Biochemist: The target is the chromosomal replication initiator DnaA C-terminal domain-containing protein from an unclassified Mesorhizobium.

Target sequence: MHFRPPPFDRYPGIPMARRTMARDLIERVAAWHFLTVTHLAGSSKRDRVIEARYDAISAVYLNCRIGGRTMTLAEIGRLFGGRDHSTIWAALKKRGLR

Starting minibinder: QEASISETMIRIIADVLGMSEDEVVRLVAEILRDNPNLADGVDDDEEFISKTQSAILSHLADKLPSRSFRRLQREFRRFLEEYRRWERRARRR

Structure prediction before any mutation:
Amino acid sequence: MHFRPPPFDRYPGIPMARRTMARDLIERVAAWHFLTVTHLAGSSKRDRVIEARYDAISAVYLNCRIGGRTMTLAEIGRLFGGRDHSTIWAALKKRGLR
Amino acid sequence: QEASISETMIRIIADVLGMSEDEVVRLVAEILRDNPNLADGVDDDEEFISKTQSAILSHLADKLPSRSFRRLQREFRRFLEEYRRWERRARRR
Repeated sequence: MHFRPPPFDRYPGIPMARRTMARDLIERVAAWHFLTVTHLAGSSKRDRVIEARYDAISAVYLNCRIGGRTMTLAEIGRLFGGRDHSTIWAALKKRGLR
Repeated sequence: QEASISETMIRIIADVLGMSEDEVVRLVAEILRDNPNLADGVDDDEEFISKTQSAILSHLADKLPSRSFRRLQREFRRFLEEYRRWERRARRR
């Protein structure tokens, strides 16, 4: 059996107290795909970019906290080019997280 | 179930340099900061592989022992050729 862990399982635990830690996580997910944070925050619709963007949104949703609470979808959207909460919700739904 | 192009290149770097995947991802992030246009405008996977491998080798040329650098070059070349063979078969179907 070939086992491929999700990208967010491959990133070391990041202290989740601050937004700057979320940016570090996003950069790591982007780099896993040989992409930049700018590409994930941008509007590209290429499959490789979309896959990486959804992975990064999911990683932030699962791993990042502000003051002990999870980030809101709107807070996450601001990290991804000002995307609104409904766009973030749709990405999470595609990943089975909502 | 297939390893992505990106996943394969990360594994090659990790194996050759004796690094964890996290360390390789940090290295890749550094390379991308130094070469921000690397991911721009590449529409073709073969061109993406070739351009990415060249950038990585250029970044590491003065940072690795010659033995490690030559092995990385060899493994990168092998992967690109395997991709080309796969692509030719896929187009012939």

Structural biologist: All structures and outcomes here are computed from the predicted binding interface, not measured.

Biochemist: Is p.Asp22Lys/p.Ala29His/p.Phe48Gln in the binder favourable or unfavourable?

Structural biologist: Strongly unfavourable, by prediction. No reliable complex emerges. Lysine replaces a salt bridge to target Arg28 with a like charge, and glutamine removes a ring resting against target Phe34, but any of the three mutations could be responsible.

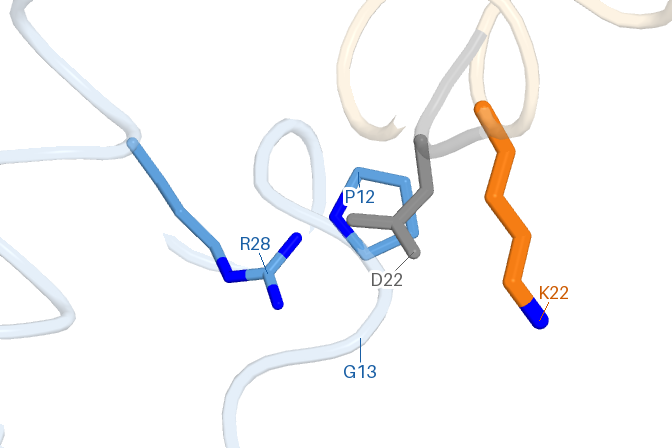
Binder p.Asp22Lys, old side chain gray and new orange, with target Pro12, Gly13 and Arg28 in blue. Each close-up shows one of several predicted models, with close polar atoms joined by dashes; the description keeps to bonds found in a majority of the models.

Biochemist: Can I order p.Asp43Val/p.Ile56Val on the starting design without losing binding?

Structural biologist: Yes, predicted binding holds steady. Binder loop residue 43 trades its salt bridge with target Arg46 for a backbone hydrogen bond, so its charge seems dispensable. Only improvements carry forward, so the starting design stays.

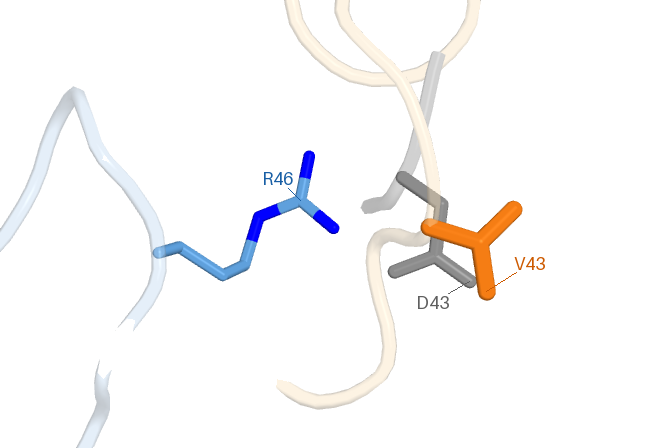
Binder p.Asp43Val with target Arg46.

Biochemist: Does p.Ser4Asp/p.Ser6Phe/p.Leu32Ile enhance affinity over the running best?

Structural biologist: No, predicted affinity is diminished. Binder Phe6 additionally reaches target Arg48, but binder residue 32 exchanges target Leu35 for Thr36, and contacts with target Arg4, Ala31 and Trp32 are lost elsewhere.

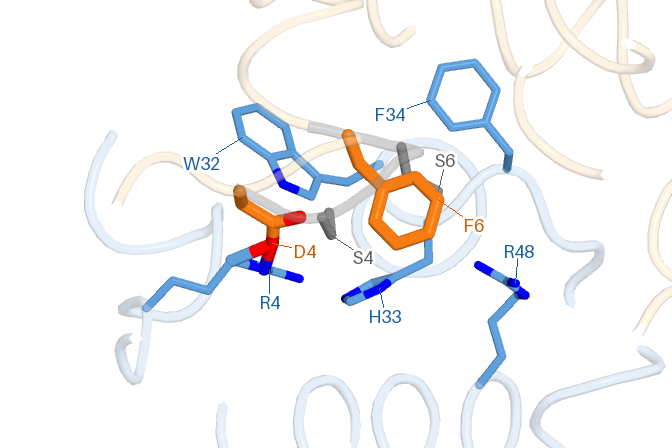
Binder p.Ser6Phe/p.Ser4Asp with target Arg4, His33, Phe34 and Arg48.

Biochemist: Is p.Ser4Asp/p.Val25Ile/p.Arg33Tyr favourable?

Structural biologist: Unfavourable, as modelled. On binder helix 2, Ile25 loses target Ala31, and uncharged Tyr33 cannot keep the salt bridge to target Glu27. Either loss may contribute.

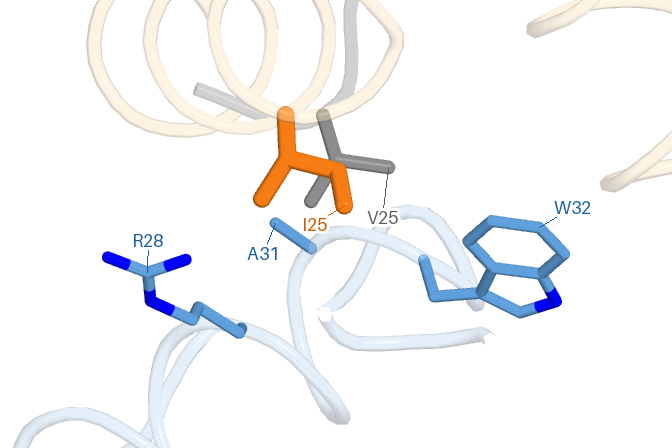
Binder p.Val25Ile with target Arg28, Ala31 and Trp32.

Biochemist: Can I safely order p.Ala3Val/p.Leu32Gln/p.Phe48Tyr?

Structural biologist: No, binding is expected to drop. Binder Gln32 and Tyr48 hydrogen-bond to the target backbone, but the pose shifts and leucine's packing against target Phe34 and Leu35 disappears. Polar bonds may be poor compensation for that hydrophobic cover.

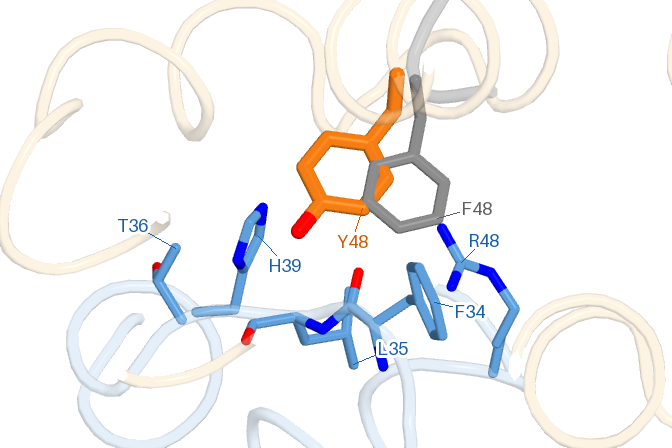
Binder p.Phe48Tyr with target Phe34, Leu35 and His39, the old binder superposed on the new pose.

Biochemist: Does p.Glu2Asp/p.Arg26Asp/p.Gln53His show enhanced affinity?

Structural biologist: Yes, predicted affinity is enhanced, making this the running best. On binder helix 2, Arg26 sits near the equally positive target Arg28, whereas Asp26 forms a salt bridge with it. Turning repulsion into attraction is the likeliest explanation, since binder Asp2 only grazes the target and His53 makes no lasting contact. However, the pose also moves, and no mutation is isolated.

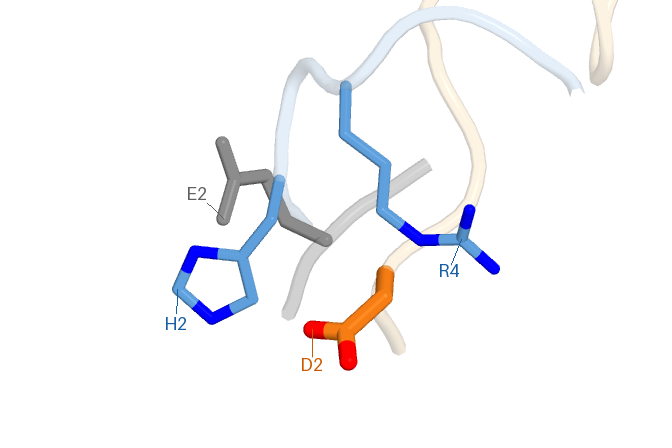
Binder p.Glu2Asp with target His2 and Arg4.

Biochemist: On that background, is p.Ser6Thr/p.Val25Gln favourable or unfavourable?

Structural biologist: Very unfavourable in the prediction. Binder Thr6 gains a hydrogen bond to the backbone of target Trp32, but Gln25 loses valine's packing against target Arg28, and binder Leu32 loses target Ala31 and Thr36. A longer, polar side chain probably fits valine's place poorly.

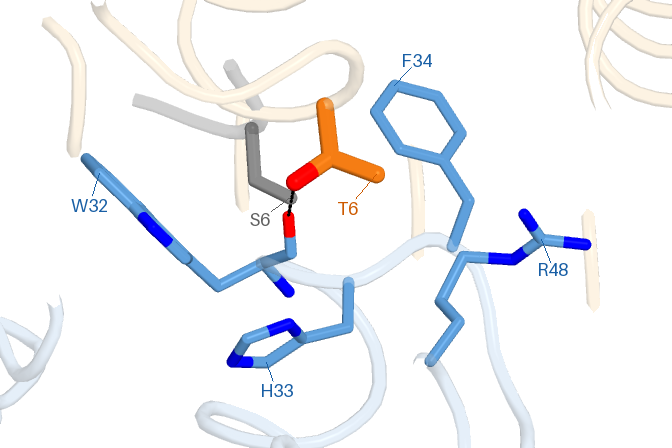
Binder p.Ser6Thr with target Trp32, His33 and Phe34.

Biochemist: Can I order p.Val28Asp/p.Val42Met without worry?

Structural biologist: No, predicted binding falls sharply, with no dependable pose. Binder Val28 lies against target Ala31 and Phe34, where burying a carboxylate would presumably be costly. The loop mutation at 42 may contribute too.

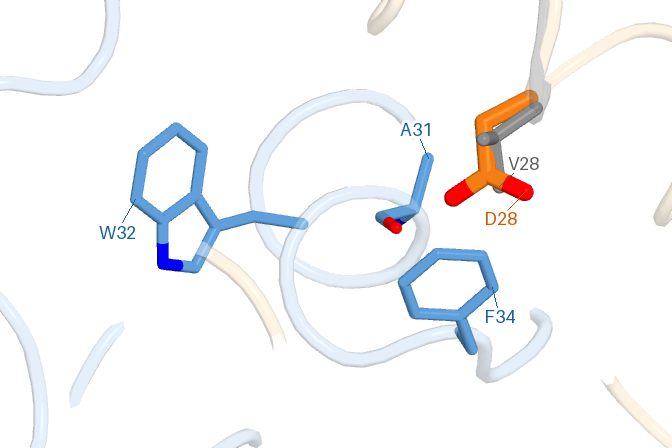
Binder p.Val28Asp, superposed on the earlier pose, with target Ala31, Trp32 and Phe34.

Biochemist: Does p.Ala29Ile/p.Glu46Asp raise affinity?

Structural biologist: Yes, modelled affinity rises, and both mutations join the running best. Binder Ala29 on helix 2 touches only target Glu27, while isoleucine also reaches target Arg28 and Ala31, plausibly filling spare room with hydrocarbon. Binder Asp22 adds a backbone hydrogen bond to target Arg28. Binder residue 46 has no stable contact either way.

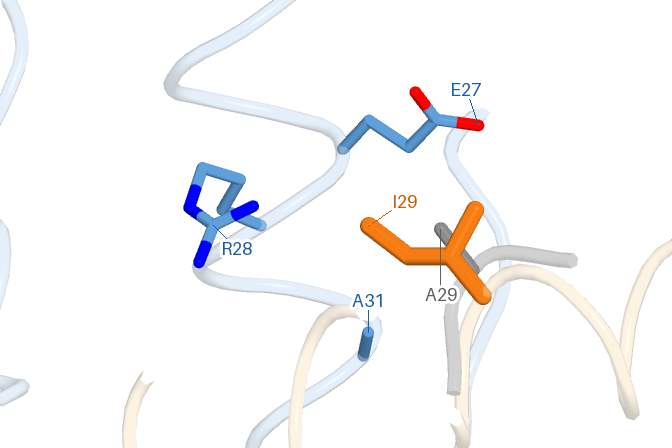
Binder p.Ala29Ile with target Glu27, Arg28 and Ala31.

Biochemist: Is p.Glu21Leu/p.Asp45Pro/p.Thr52Ser favourable or unfavourable?

Structural biologist: Neither; the prediction is neutral. Binder Leu21 rests against target Trp32 as glutamate does. On binder helix 3, Pro45 gives up a salt bridge to target Arg48 and Ser52 only brushes target Phe34, apparently at little net cost.

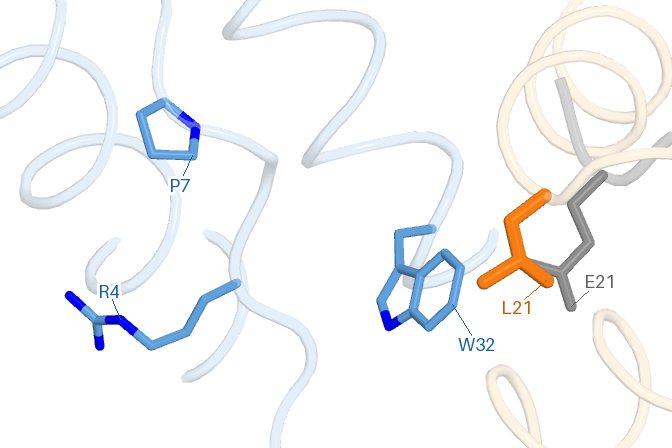
Binder p.Glu21Leu with target Arg4, Pro7 and Trp32.

Biochemist: Would ordering p.Met9Phe/p.Val25Gln/p.Ile29Arg be safe?

Structural biologist: No, expect a large drop in binding. The binder cannot be placed reliably. Its Val25 and Ile29 both lean on target Arg28, so polar replacements, one of them positive, could spoil that patch. Binder Phe9 might also crowd target Phe34.

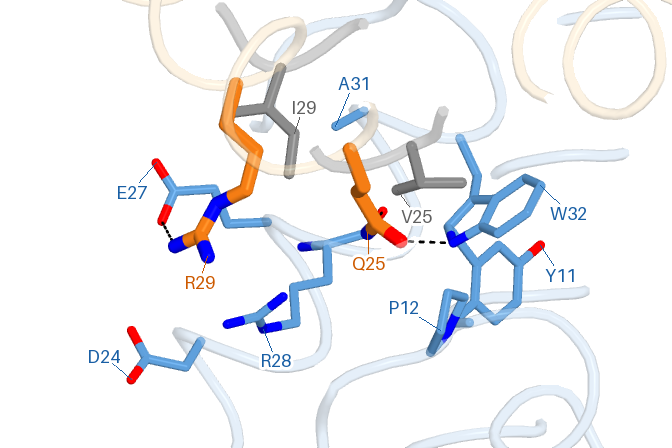
Binder p.Ile29Arg/p.Val25Gln with target Glu27, Arg28, Ala31 and Trp32.

Biochemist: Is affinity enhanced in p.Val28Glu/p.Pro36His/p.Ala39Val?

Structural biologist: No, it is predicted to be greatly diminished, without a credible pose. Again an acid replaces the binder valine facing target Ala31 and Phe34, suggesting that this nonpolar spot rejects negative charge, although the two loop mutations cloud the comparison.

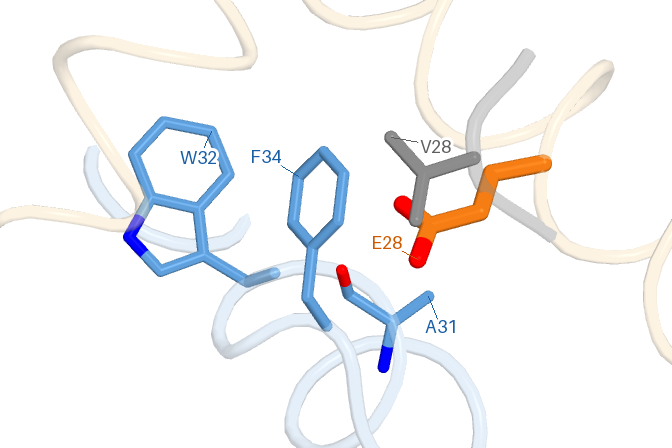
Binder p.Val28Glu with target Ala31, Trp32 and Phe34.

Biochemist: Does p.Thr52Ser/p.Ala90Gln help or hurt?

Structural biologist: Neither, as computed. Binder Ser52 lacks threonine's methyl group and only skims target Phe34, so that contact seems secondary. Residue 90, on binder helix 4, has no persistent target partner.

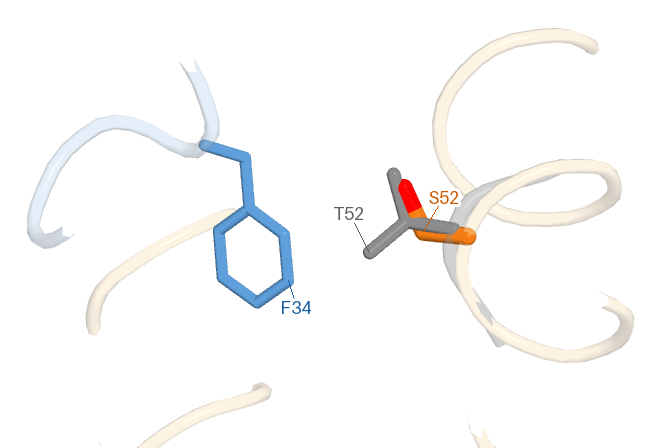
Binder p.Thr52Ser with target Phe34.

Biochemist: Can I order p.Ile29Ala/p.Asn37His/p.Ala39Asn and keep binding?

Structural biologist: No, predicted binding drops. Back at alanine, binder residue 29 loses target Arg28 and Ala31, and the pose shifts. That supports a packing role for isoleucine, though two loop residues change alongside it.

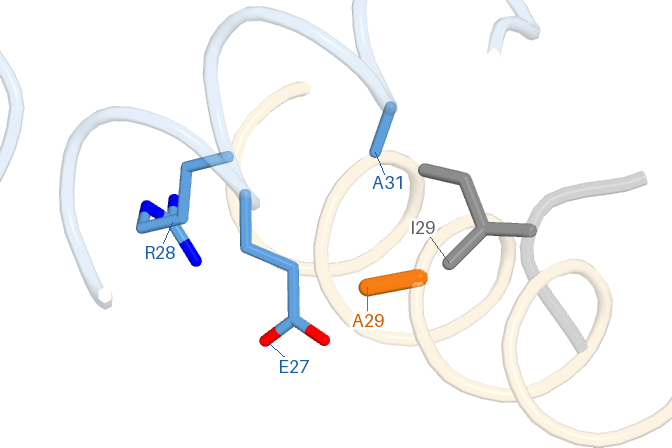
Binder p.Ile29Ala with target Glu27, Arg28 and Ala31.

Biochemist: Does the p.Met9Leu/p.Arg93Gln variant bind more tightly?

Structural biologist: No, predicted affinity is comparable. Leucine on binder helix 1 preserves methionine's hydrophobic contact with target Phe34, and the binder's last residue makes no lasting contact in either form.

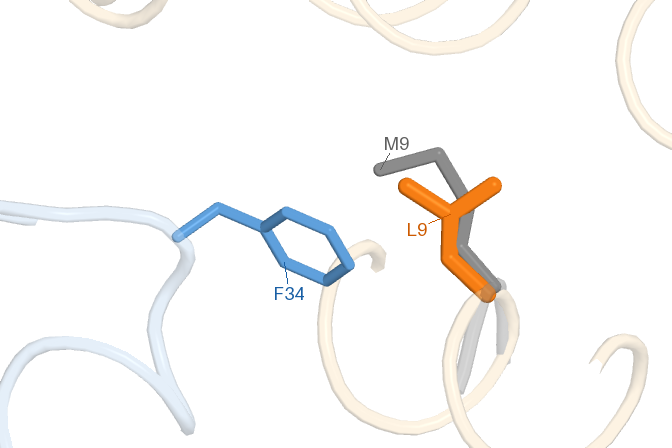
Binder p.Met9Leu with target Phe34, the old binder superposed on the new pose.

Biochemist: Is p.Ser6Met/p.Ile10Leu/p.Ile29Leu favourable?

Structural biologist: Unfavourable, by prediction. Binder residues 6 and 10 keep their partners, but Leu29 loses target Arg28. The binder repositions, gaining some contacts while its Met9 leaves target Phe34 and its Leu32 leaves target Ala31 and Leu35. Shape seems to matter as well as hydrophobicity.

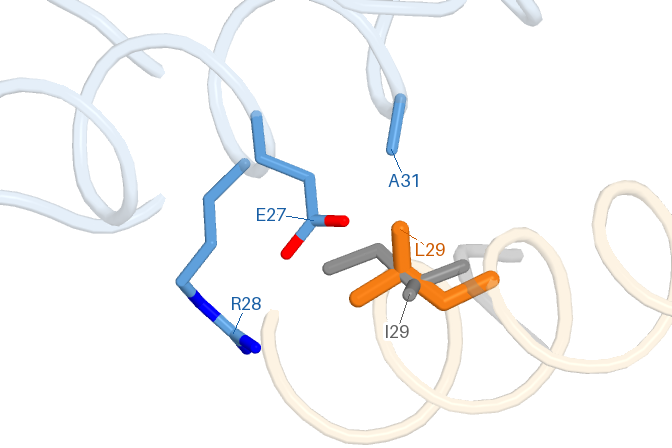
Binder p.Ile29Leu with target Glu27, Arg28 and Ala31.

Biochemist: Is p.Ser54Ala/p.Glu81Arg safe to order?

Structural biologist: Yes, binding is expected to hold. These positions on binder helices 3 and 4 have no steady hold on the target before or after.

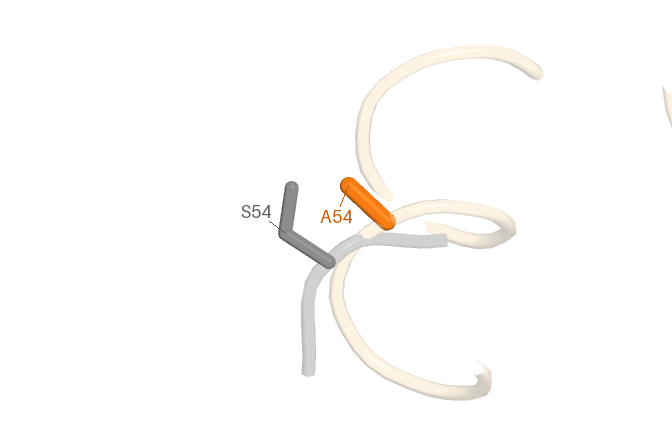
Binder p.Ser54Ala, with no target residue near enough to draw.

Biochemist: Does p.Asp34Ala/p.His53Gln enhance affinity?

Structural biologist: No, computed affinity is comparable. Neither binder position consistently touches the target. Restoring Gln53 without evident cost suggests that histidine contributes little to the earlier gain.

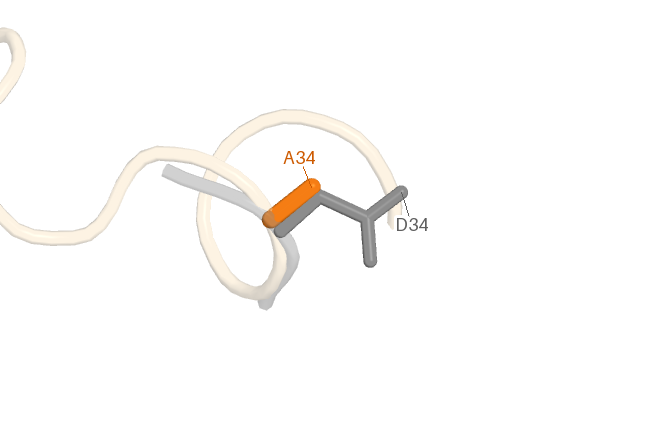
Binder p.Asp34Ala, with no target residue within drawing range.

Biochemist: Is p.Leu17Ala/p.Glu21Leu/p.Thr52Ser favourable or unfavourable?

Structural biologist: Neither; it is modelled as neutral. Residue 17 on binder helix 1 has no stable target partner, Leu21 keeps target Trp32, and Ser52 again eases away from target Phe34.

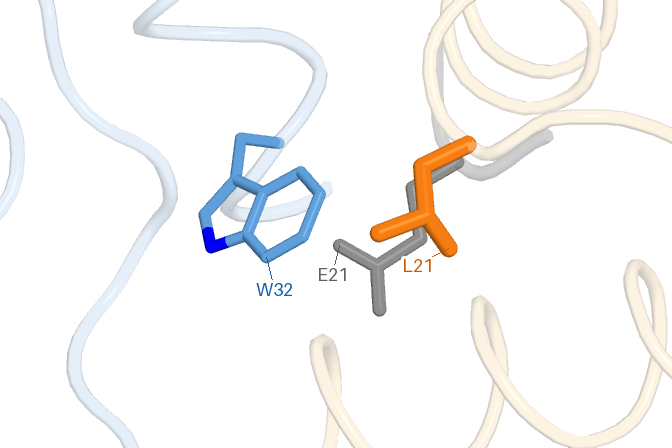
Binder p.Glu21Leu with target Trp32, the old binder superposed on the new pose.

Biochemist: Which design is best overall?

Structural biologist: The one carrying p.Glu2Asp/p.Arg26Asp/p.Ala29Ile/p.Glu46Asp/p.Gln53His, predicted to bind far better than the start.

Its sequence: QDASISETMIRIIADVLGMSEDEVVDLVIEILRDNPNLADGVDDDDEFISKTHSAILSHLADKLPSRSFRRLQREFRRFLEEYRRWERRARRR

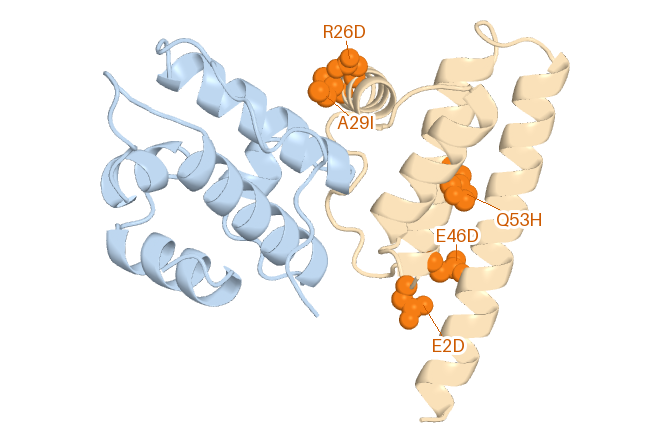
The final complex, target pale blue and binder pale orange, with side chains that differ from the start as orange spheres.

Biochemist: What does this target want from a binder?

Structural biologist: The predictions favour close-fitting hydrophobic cover over target Ala31, Trp32, Phe34 and Leu35. Binder helix 2 supplies Val25, Val28, Ile29 and Leu32, flanked by Ile10, Phe48 and methionine or leucine at 9, with a small Ser6 alongside. Around this patch they favour complementary charges: binder Asp22 and Asp26 facing target Arg28, and binder Arg33 facing target Glu27. Binder positions 21, 43, 45 and 52 look more forgiving.

Because the mutations come in groups, individual warnings are inferences. Still, the predictions argue against acids at binder position 28, glutamine at 25, positive charges facing target Arg28, and shrinking or reshaping binder Ile29.